# A nanobody against RsmD: review of the interface

The nanobody covered a surface made mostly of loops, with a few strand residues alongside, on the 16S rRNA (guanine(966)-N(2))-methyltransferase RsmD from a Bacillota bacterium. This surface offered small hydrophobic side chains, polar side chains and exposed backbone. The structures and the effects on binding described here were all computed, and should be read as plausible estimates that were not checked by measurement.

Target sequence: MRIITGTAKGHRLKSLKGQQTRPTADRVKEAVFNVLNPVIAGSHFLDLFAGTGNVGIEALSRGAEYAIFIDENPAACQVIKENLEKTRLLDRAEVYRQDARRAIEILSRRGKQFTLIFVDPPYRQGLVEPVLRLIDQNNLLVQAGWIIVESGANEQLPETVGRLSLFRRATYGDTRISYYQLGGVSPLANQRGEDRRMI

Starting nanobody sequence: EVQLAESGGGLVEPGGSLRLSCAASGRIKSIYAMGWGRQAPGKQRELVATIYSGGSTSYVDSVKGRFTISRDNAKNTVYLQMNSLKPEDTAVYYCNAVILQPRFGAYDSWGQGTQVTVSS

Predicted starting complex, target first:
């Protein structure tokens, strides 16, 4: 697996041995970053199920300003750090060993927001919608930001989750990429009872 | 400490035009995107137009072909040209800027809003 474009183009990334983790295929990654091209420069990128860091490191290589990598597997976190060192991108990254849902809450308490969020949970475990709802509820996405979801082609994903709306979808063999953006920003006290604060 | 100064709102007849302006000032390190949201009475605020630092634009479907966002980079100012206005466009329009600070993250900054009213 390698970096396709940018300052780290052509670097081969270390893989996670002994795991059945399926990193994003190079063709799917290329297609995703072609879609992200208008918005990648200067972005603040969150890789929520980072694996080897394949997607987040590509974002940095293409001009993302900063990236946070989340994975609960300590071996994956070590591989992400090694790949960041190898590509000379470690100074623009943070790597956290943490469950993705817990990480969303922690990042929110730290006041973090992102312009791009990549969500690639294990397929067919029903994790996508709960993660999207937490991202929305915790205000992790800035108003002009995008969430990119990788899932199995046979998974049904909602067209809306809270304020998030699906605006693009593409299928590549057994892989589906779904793109969400905020459809509206509101004081949620008037919309959902208790409240959500505006940023 | 970013201030957004909006102008250009007002009352207009259906089919008319208005041009909104928003100037950003203060401690600006990096602007990722600027844009406009709107909030009609009893509705959520919705983002209607965005211009990204690279020049790409995005619009909500209900305004495509009628509204045009543009930017003057030297002044950190965005404009929203609103043509063929409909009563459904009646709302408070808010300027938005997405501001980046390395290692500290991104954040939204919003203006105070300017009223646009489209009625006979």
């Amino acid at each position: 697996m390698r970096i396709i474009t940018g300052t780290a183009k052509g670097h081969r990334l270390k893989s996670l041995k002994g795991q059945q983790t399926r990193p994003t295929a190079d063709r799917v990654k290329e297609a995703v970053f072609n879609v992200l091209n208008p918005v990648i420069a200067g972005s603040h990128f969150l890789d929520l199920f980072a694996g080897t860091g394949n997607v987040g490191i590509e974002a940095l290589s293409r001009g993302a300003e900063y990236a946070i990598f989340i994975d609960e597997n300590p071996a994956a976190c070590q591989v992400i750090k090694e790949n960041l060192e190898k590509t000379r991108l470690l100074d623009r990254a943070e790597v956290y060993r943490q469950d993705a849902r817990r990480a969303i809450e922690i990042l929110s308490r730290r006041g973090k927001q992102f312009t791009l969020i990549f969500v690639d949970p294990p397929y067919r475990q029903g994790l996508v919608e709960p993660v999207l709802r937490l991202i929305d509820q915790n205000n992790l996405l800035v108003q002009a930001g995008w969430i990119i979801v990788e899932s199995g082609a046979n998974e049904q994903l909602p067209e809306t989750v809270g304020r998030l709306s699906l605006f693009r979808r593409a299928t590549y063999g057994d892989t589906r990429i779904s793109y969400y953006q905020l459809g509206g920003v509101s004081p949620l006290a008037n919309q959902r009872g208790e409240d959500r604060r505006m940023i | 400490e970013v201030q957004l100064a909006e102008s250009g709102g007002g009352l207009v007849e259906p089919g008319g035009s208005l041009r909104l302006s928003c100037a950003a000032s203060g401690r600006i390190k990096s602007i990722y995107a600027m844009g406009w949201g709107r909030q009609a009475p009893g509705k959520q605020r919705e983002l209607v137009a965005t211009i990204y630092s690279g020049g790409s634009t995005s619009y909500v479907d209900s305004v495509k072909g009628r509204f045009t966002i543009s930017r003057d980079n030297a002044k950190n100012t965005v404009y929203l040209q609103m043509n063929s206005l409909k009563p459904e466009d009646t709302a408070v329009y808010y300027c938005n800027a997405v501001i980046l600070q390395p290692r500290f993250g991104a954040y939204d900054s919003w203006g105070q809003g300017t009223q646009v009213t489209v009625s006979s």

Residues are numbered sequentially along each chain, without an antibody numbering scheme. At the start, binder Y32 in CDR1 lay against target V39, G42, S43 and T115, while binder Y52 and S56 in CDR2 covered target P38, V39 and A144. CDR3 stretched from target H44 and Y66 to target Q113, V142 and Q143. The framework also took part, with binder R45, L47 and W110 gathered around target Q143 and V185. Each variant was made from the best design at that point, called the parent, and compared with it.

## CDR1 and the CDR3 residues around target T115 and V142

The first variant combined Y32->D in CDR1 with G105->F in CDR3, and its predicted affinity was far lower. In the parent, Y32 had hydrogen-bonded to the backbone of target V39 and rested against V39, G42, S43 and T115, whereas binder G105 only grazed target H44 and Q113. The variant could not be placed reliably on the target. Losing the aromatic ring was a plausible cause, but replacing a flexible glycine could also have disturbed CDR3, and this pair did not separate the effects.

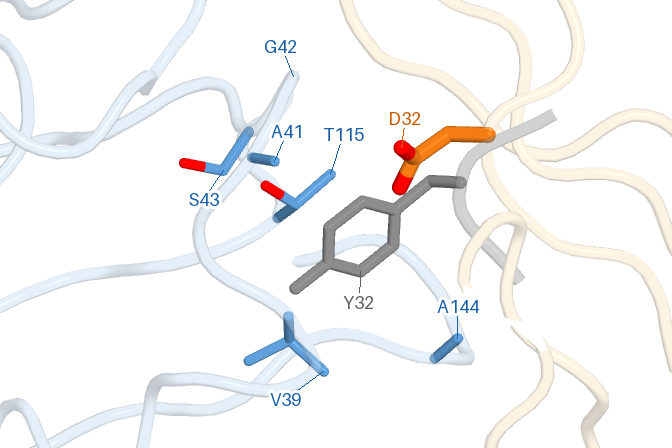
Y32->D beside target V39, G42, S43 and T115, with the old side chain in gray, the new one in orange and target residues in blue. Throughout, dashed lines are the polar contacts of just the one model drawn; the description keeps to bonds found in a majority of the models.

With V98->Y and L100->I together in CDR3, computed binding dropped sharply. Binder V98 had sat against target V142, and binder L100 against target G42 and H44. No dependable arrangement of the complex emerged, so the new contacts were unknown. Tyrosine added considerable bulk and isoleucine moved a branch closer to the backbone, either of which might have spoiled the fit.

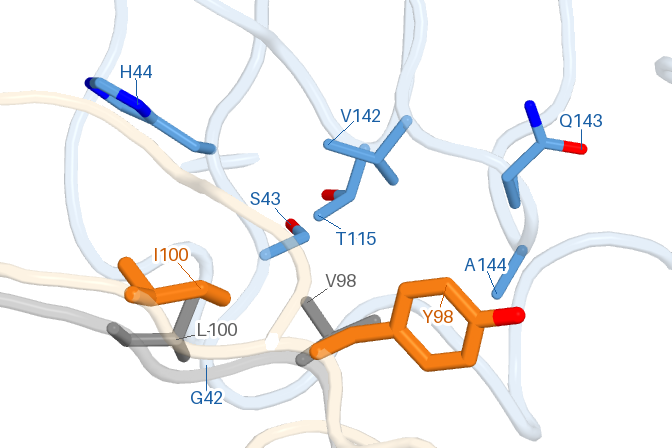
V98->Y and L100->I, shown with target G42, H44, T115 and V142.

Y107->W in CDR3 was predicted to be harmless, though it brought no gain. Both rings made only glancing contact with target Q113 and V142, so the larger one apparently found no useful extra surface to cover. The parent was retained.

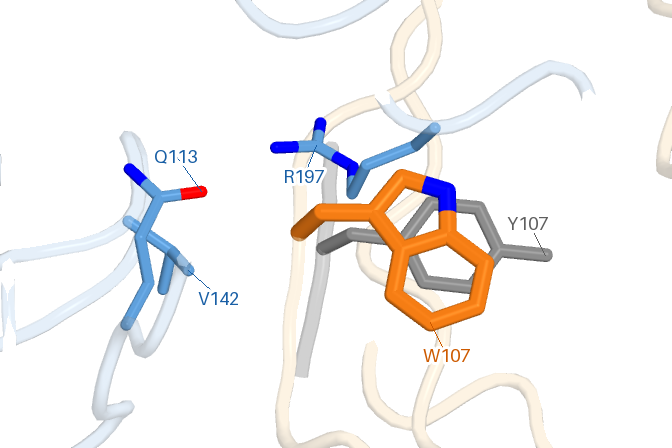
Y107->W near target Q113, V142 and R197.

The single change Y32->R made the modelled interaction much weaker. The tyrosine's packing and its hydrogen bond to the backbone of target V39 gave way to a complex with no trustworthy placement. Arginine can donate hydrogen bonds, but its flexible, charged side chain was probably a poor substitute for a flat ring lying against this loop. That reading also fitted the earlier variant carrying aspartate here.

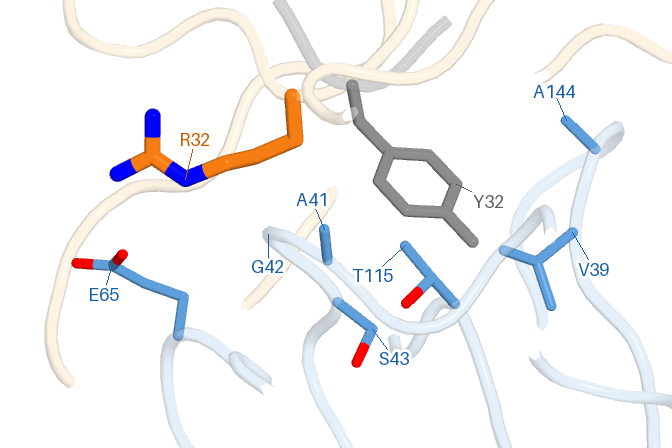
Y32->R among target V39, G42, S43, E65 and T115.

Computed binding went down with N96->D, at the base of CDR3. Asparagine and aspartate each only brushed target Q143, but the nanobody shifted and its framework residue W110 lost contact with target V185. Since the two side chains are nearly the same shape, the added negative charge or the missing amide donor was the likely cause.

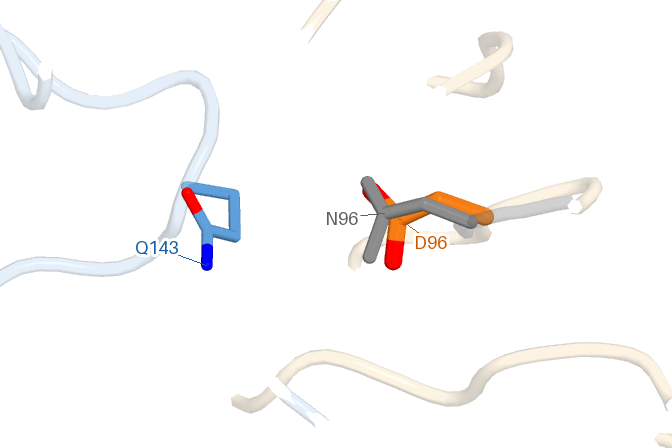
N96->D next to target Q143.

When V98->W was made alone, predicted affinity fell steeply. Valine had fitted against target V142, while the tryptophan variant had no convincing bound position. Together with the earlier variant containing V98->Y, this suggested that there was room for a compact hydrophobic group but not for a large ring.

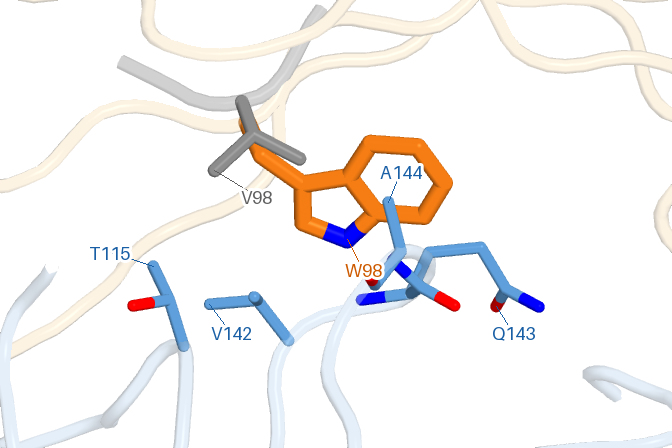
V98->W laid onto the parent's pose, with target T115, V142, Q143 and A144.

## The middle of CDR3 and the CDR2 contact

R103->Y in CDR3 was predicted to be harmful. The arginine had lain against target Y66 and hydrogen-bonded to the backbone of target D91. Tyrosine kept only the hydrogen bond from its own backbone to target K112, which needs no particular side chain. Arginine's reach and its guanidinium group, which pairs well with aromatic rings and carbonyl oxygens, seemed better suited to this spot.

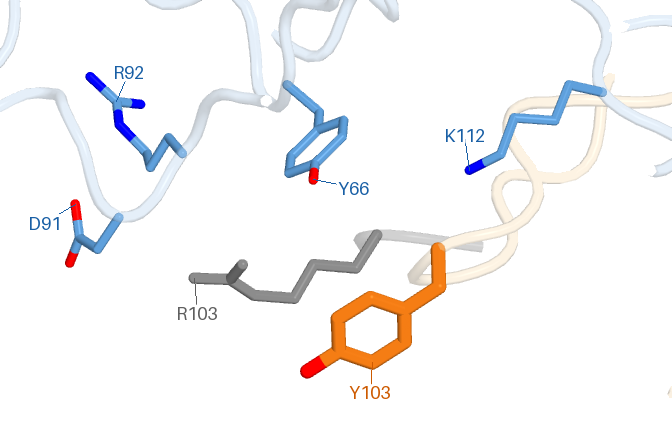
R103->Y with target Y66, D91, R92 and K112.

The nearby change Q101->H weakened the modelled interaction. Neither side chain did more than skim target H44, and the contact differences lay elsewhere. Binder E1 gained packing against target R197, but binder Y52 lost its packing against target A144, as did binder L100 against target G42. The cost therefore appeared to be indirect.

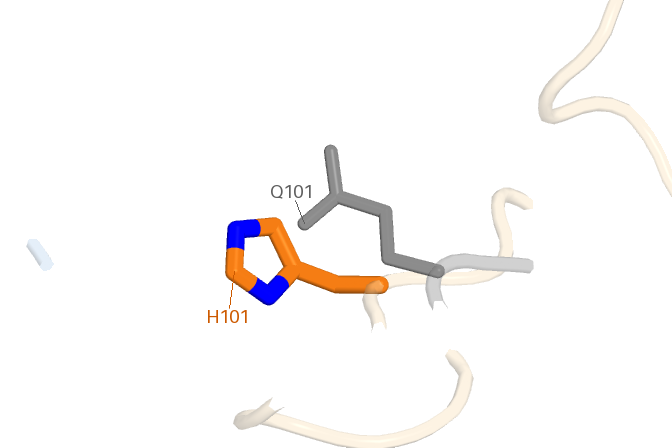
Q101->H, with no target residue close enough to be drawn.

In CDR2, Y52->M lowered predicted affinity. Tyrosine had bridged target V39 and A144 and hydrogen-bonded to the A144 backbone, whereas methionine kept only the V39 contact. The nanobody also moved, and its L100 came away from target G42. Methionine offered hydrophobic surface but lacked the ring and hydroxyl that had probably tied the two target loops to CDR2.

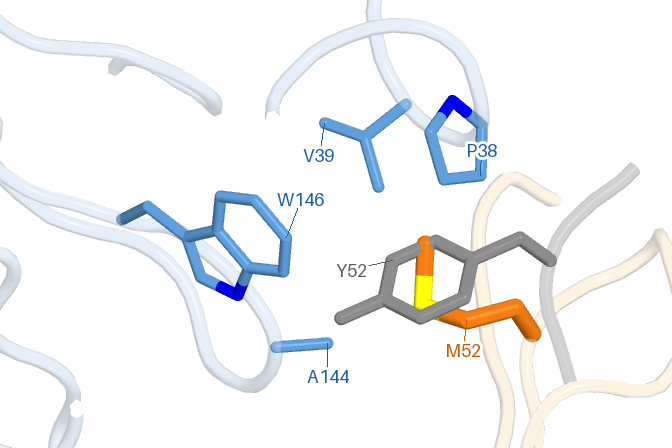
Y52->M facing target P38, V39, A144 and W146.

After A106->Y in CDR3, computed binding went down. Alanine had formed a backbone-to-backbone hydrogen bond with target Q113. Tyrosine lost that bond, but hydrogen-bonded to the backbone of target G42 and pressed against target H44, Q113, T115 and V142. As the nanobody repositioned, binder F104 met target I68 and binder L100 left target G42. The added contacts evidently did not compensate, perhaps because accommodating the ring pulled the paired backbones apart.

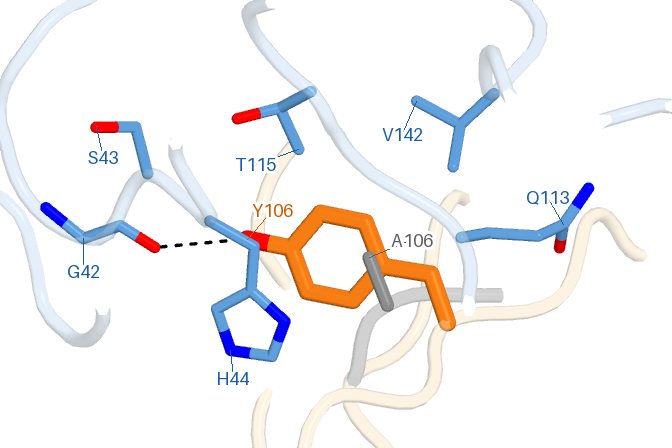
A106->Y amid target G42, H44, Q113, T115 and V142.

Pairing Y52->I with Y107->Q gave a weaker modelled interaction. Isoleucine scarcely reached target P38, V39 and A144, and the hydrogen bond to A144 disappeared. Glutamine at binder position 107 stayed as peripheral to target Q113 and V142 as tyrosine had been. In the shifted complex, binder N96 settled against target Q143 and binder Y32 lost contact with target S43. The contacts pointed toward position 52, in keeping with the methionine variant, although Y107->Q could have contributed.

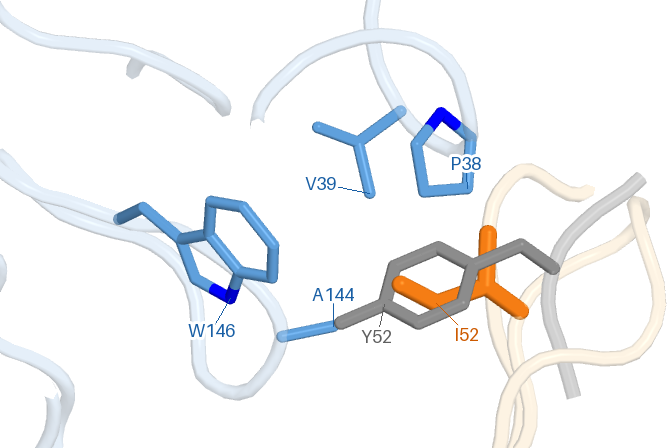
Y52->I beside target P38, V39, A144 and W146.

## The binder loops facing target V39 and H44

Q101->R in CDR3 raised predicted affinity, and this variant became the parent. Like glutamine, arginine only grazed target H44, and it also came lightly up to target G111. Elsewhere, binder L47 in the framework gained packing against target A144. These contacts did not clearly explain the improvement. As with histidine at the same position, the effect may have come from a subtle change in how the rest of the nanobody was seated.

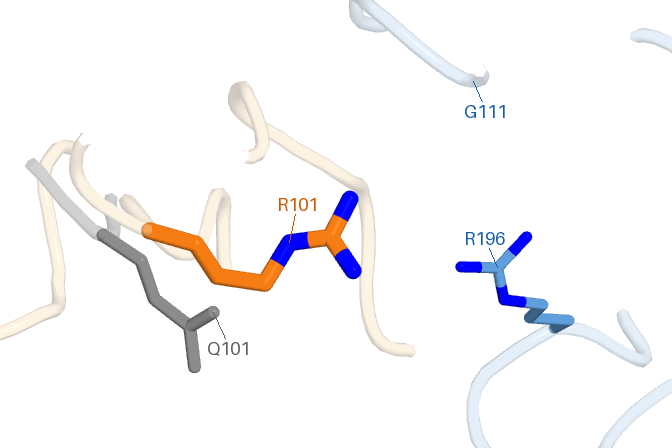
Q101->R near target G111 and R196.

On that parent, L100->N was predicted to be helpful, and it too was carried forward. Leucine had simply rested against target G42 and H44. Asparagine kept the H44 packing and formed hydrogen bonds with H44 and with the backbone of target G42 and S43. The nanobody shifted, bringing its P102 against target E65. A smaller, polar side chain seemed to match this stretch of exposed backbone better than leucine had.

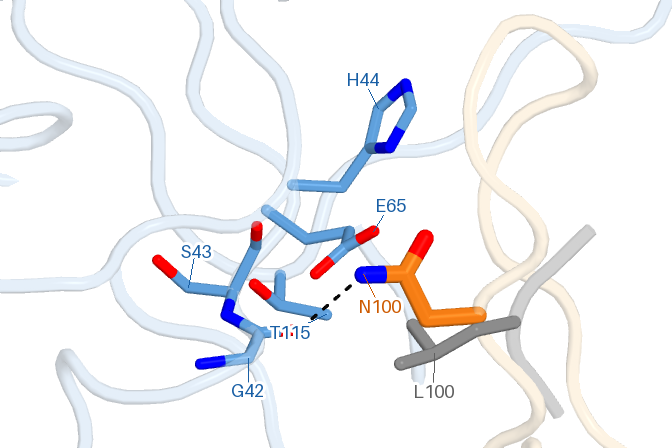
L100->N with target G42, S43, H44 and E65.

Y52->G sent computed binding far down, and the parent was kept. Glycine removed the side chain that had packed against target V39 and A144 and bonded to the A144 backbone, and the complex could no longer be modelled with confidence. Although the parent differed, the loss was larger than with methionine or isoleucine, which suggested that even partial filling of this site had value. Extra flexibility in CDR2 may have added to the cost.

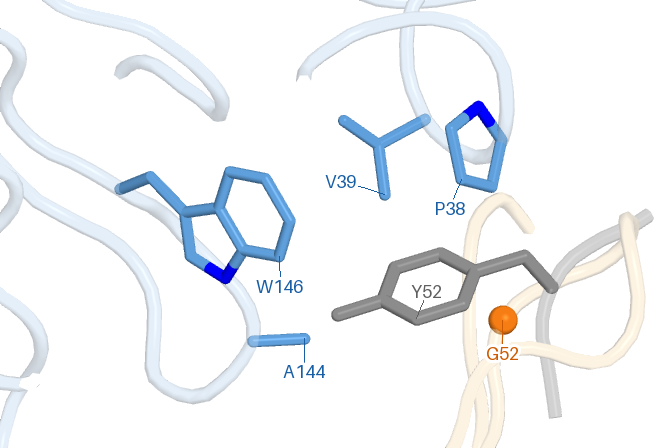
Y52->G opposite target P38, V39, A144 and W146.

K29->Y in CDR1 and N100->T in CDR3 together made the modelled interaction stronger, and both were kept. Neither lysine nor tyrosine at binder position 29 had a lasting contact with the target. Threonine still lay against target H44 but gave up the asparagine's hydrogen bonds, and the nanobody shifted again. The contacts did not account for the gain, and neither change could be credited alone. The result did show that those hydrogen bonds were dispensable in this combination, so modest size and polarity may have been what mattered at position 100.

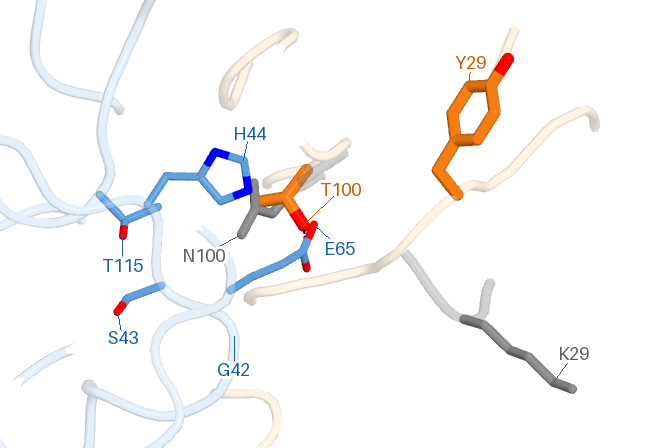
N100->T and K29->Y, shown with target G42, S43, H44 and E65.

## The interface as a whole

The best design carried K29->Y, L100->T (by way of asparagine) and Q101->R. Its predicted affinity was far higher than that of the starting nanobody, and its interface was modelled with confidence.

Final nanobody sequence: EVQLAESGGGLVEPGGSLRLSCAASGRIYSIYAMGWGRQAPGKQRELVATIYSGGSTSYVDSVKGRFTISRDNAKNTVYLQMNSLKPEDTAVYYCNAVITRPRFGAYDSWGQGTQVTVSS

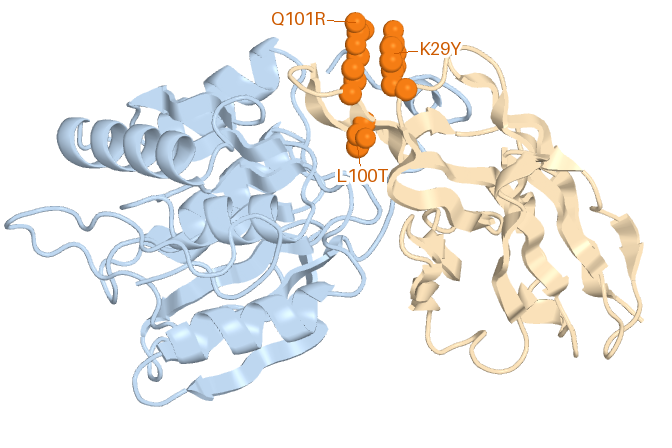
The whole final complex, with the target in pale blue, the binder in pale orange and the side chains that differ from the start as orange spheres.

Most of the original interface survived. In addition, binder L47 lay against target A144, binder P102 against target E65 and binder Y107 against target R197. Binder R103 now hydrogen-bonded to target Y66 instead of the D91 backbone.

The predictions favored a binder with tyrosines at positions 32 and 52, each combining ring packing around target V39 with a hydrogen bond to target backbone. In CDR3 they favored a compact valine at 98 against target V142, a small polar residue at 100 beside target H44, and arginine at 103 against target Y66. They also preferred arginine at 101, for less clear reasons, and alanine at 106, where the backbone paired with target Q113. Binder D108, R45, L47 and W110 covered the region of target Q143 and V185, but were never varied, so their preferences remained untested.

The changes to avoid, by the same predictions, were charged residues at binder position 32, loss of the tyrosine at 52, aspartate at 96, histidine at 101, and large aromatic side chains at 98, 103 or 106. Position 107 tolerated tryptophan without benefit. Overall, the modelled surface favored intact tyrosine anchors and a CDR3 with small side chains where it lay closest to the target.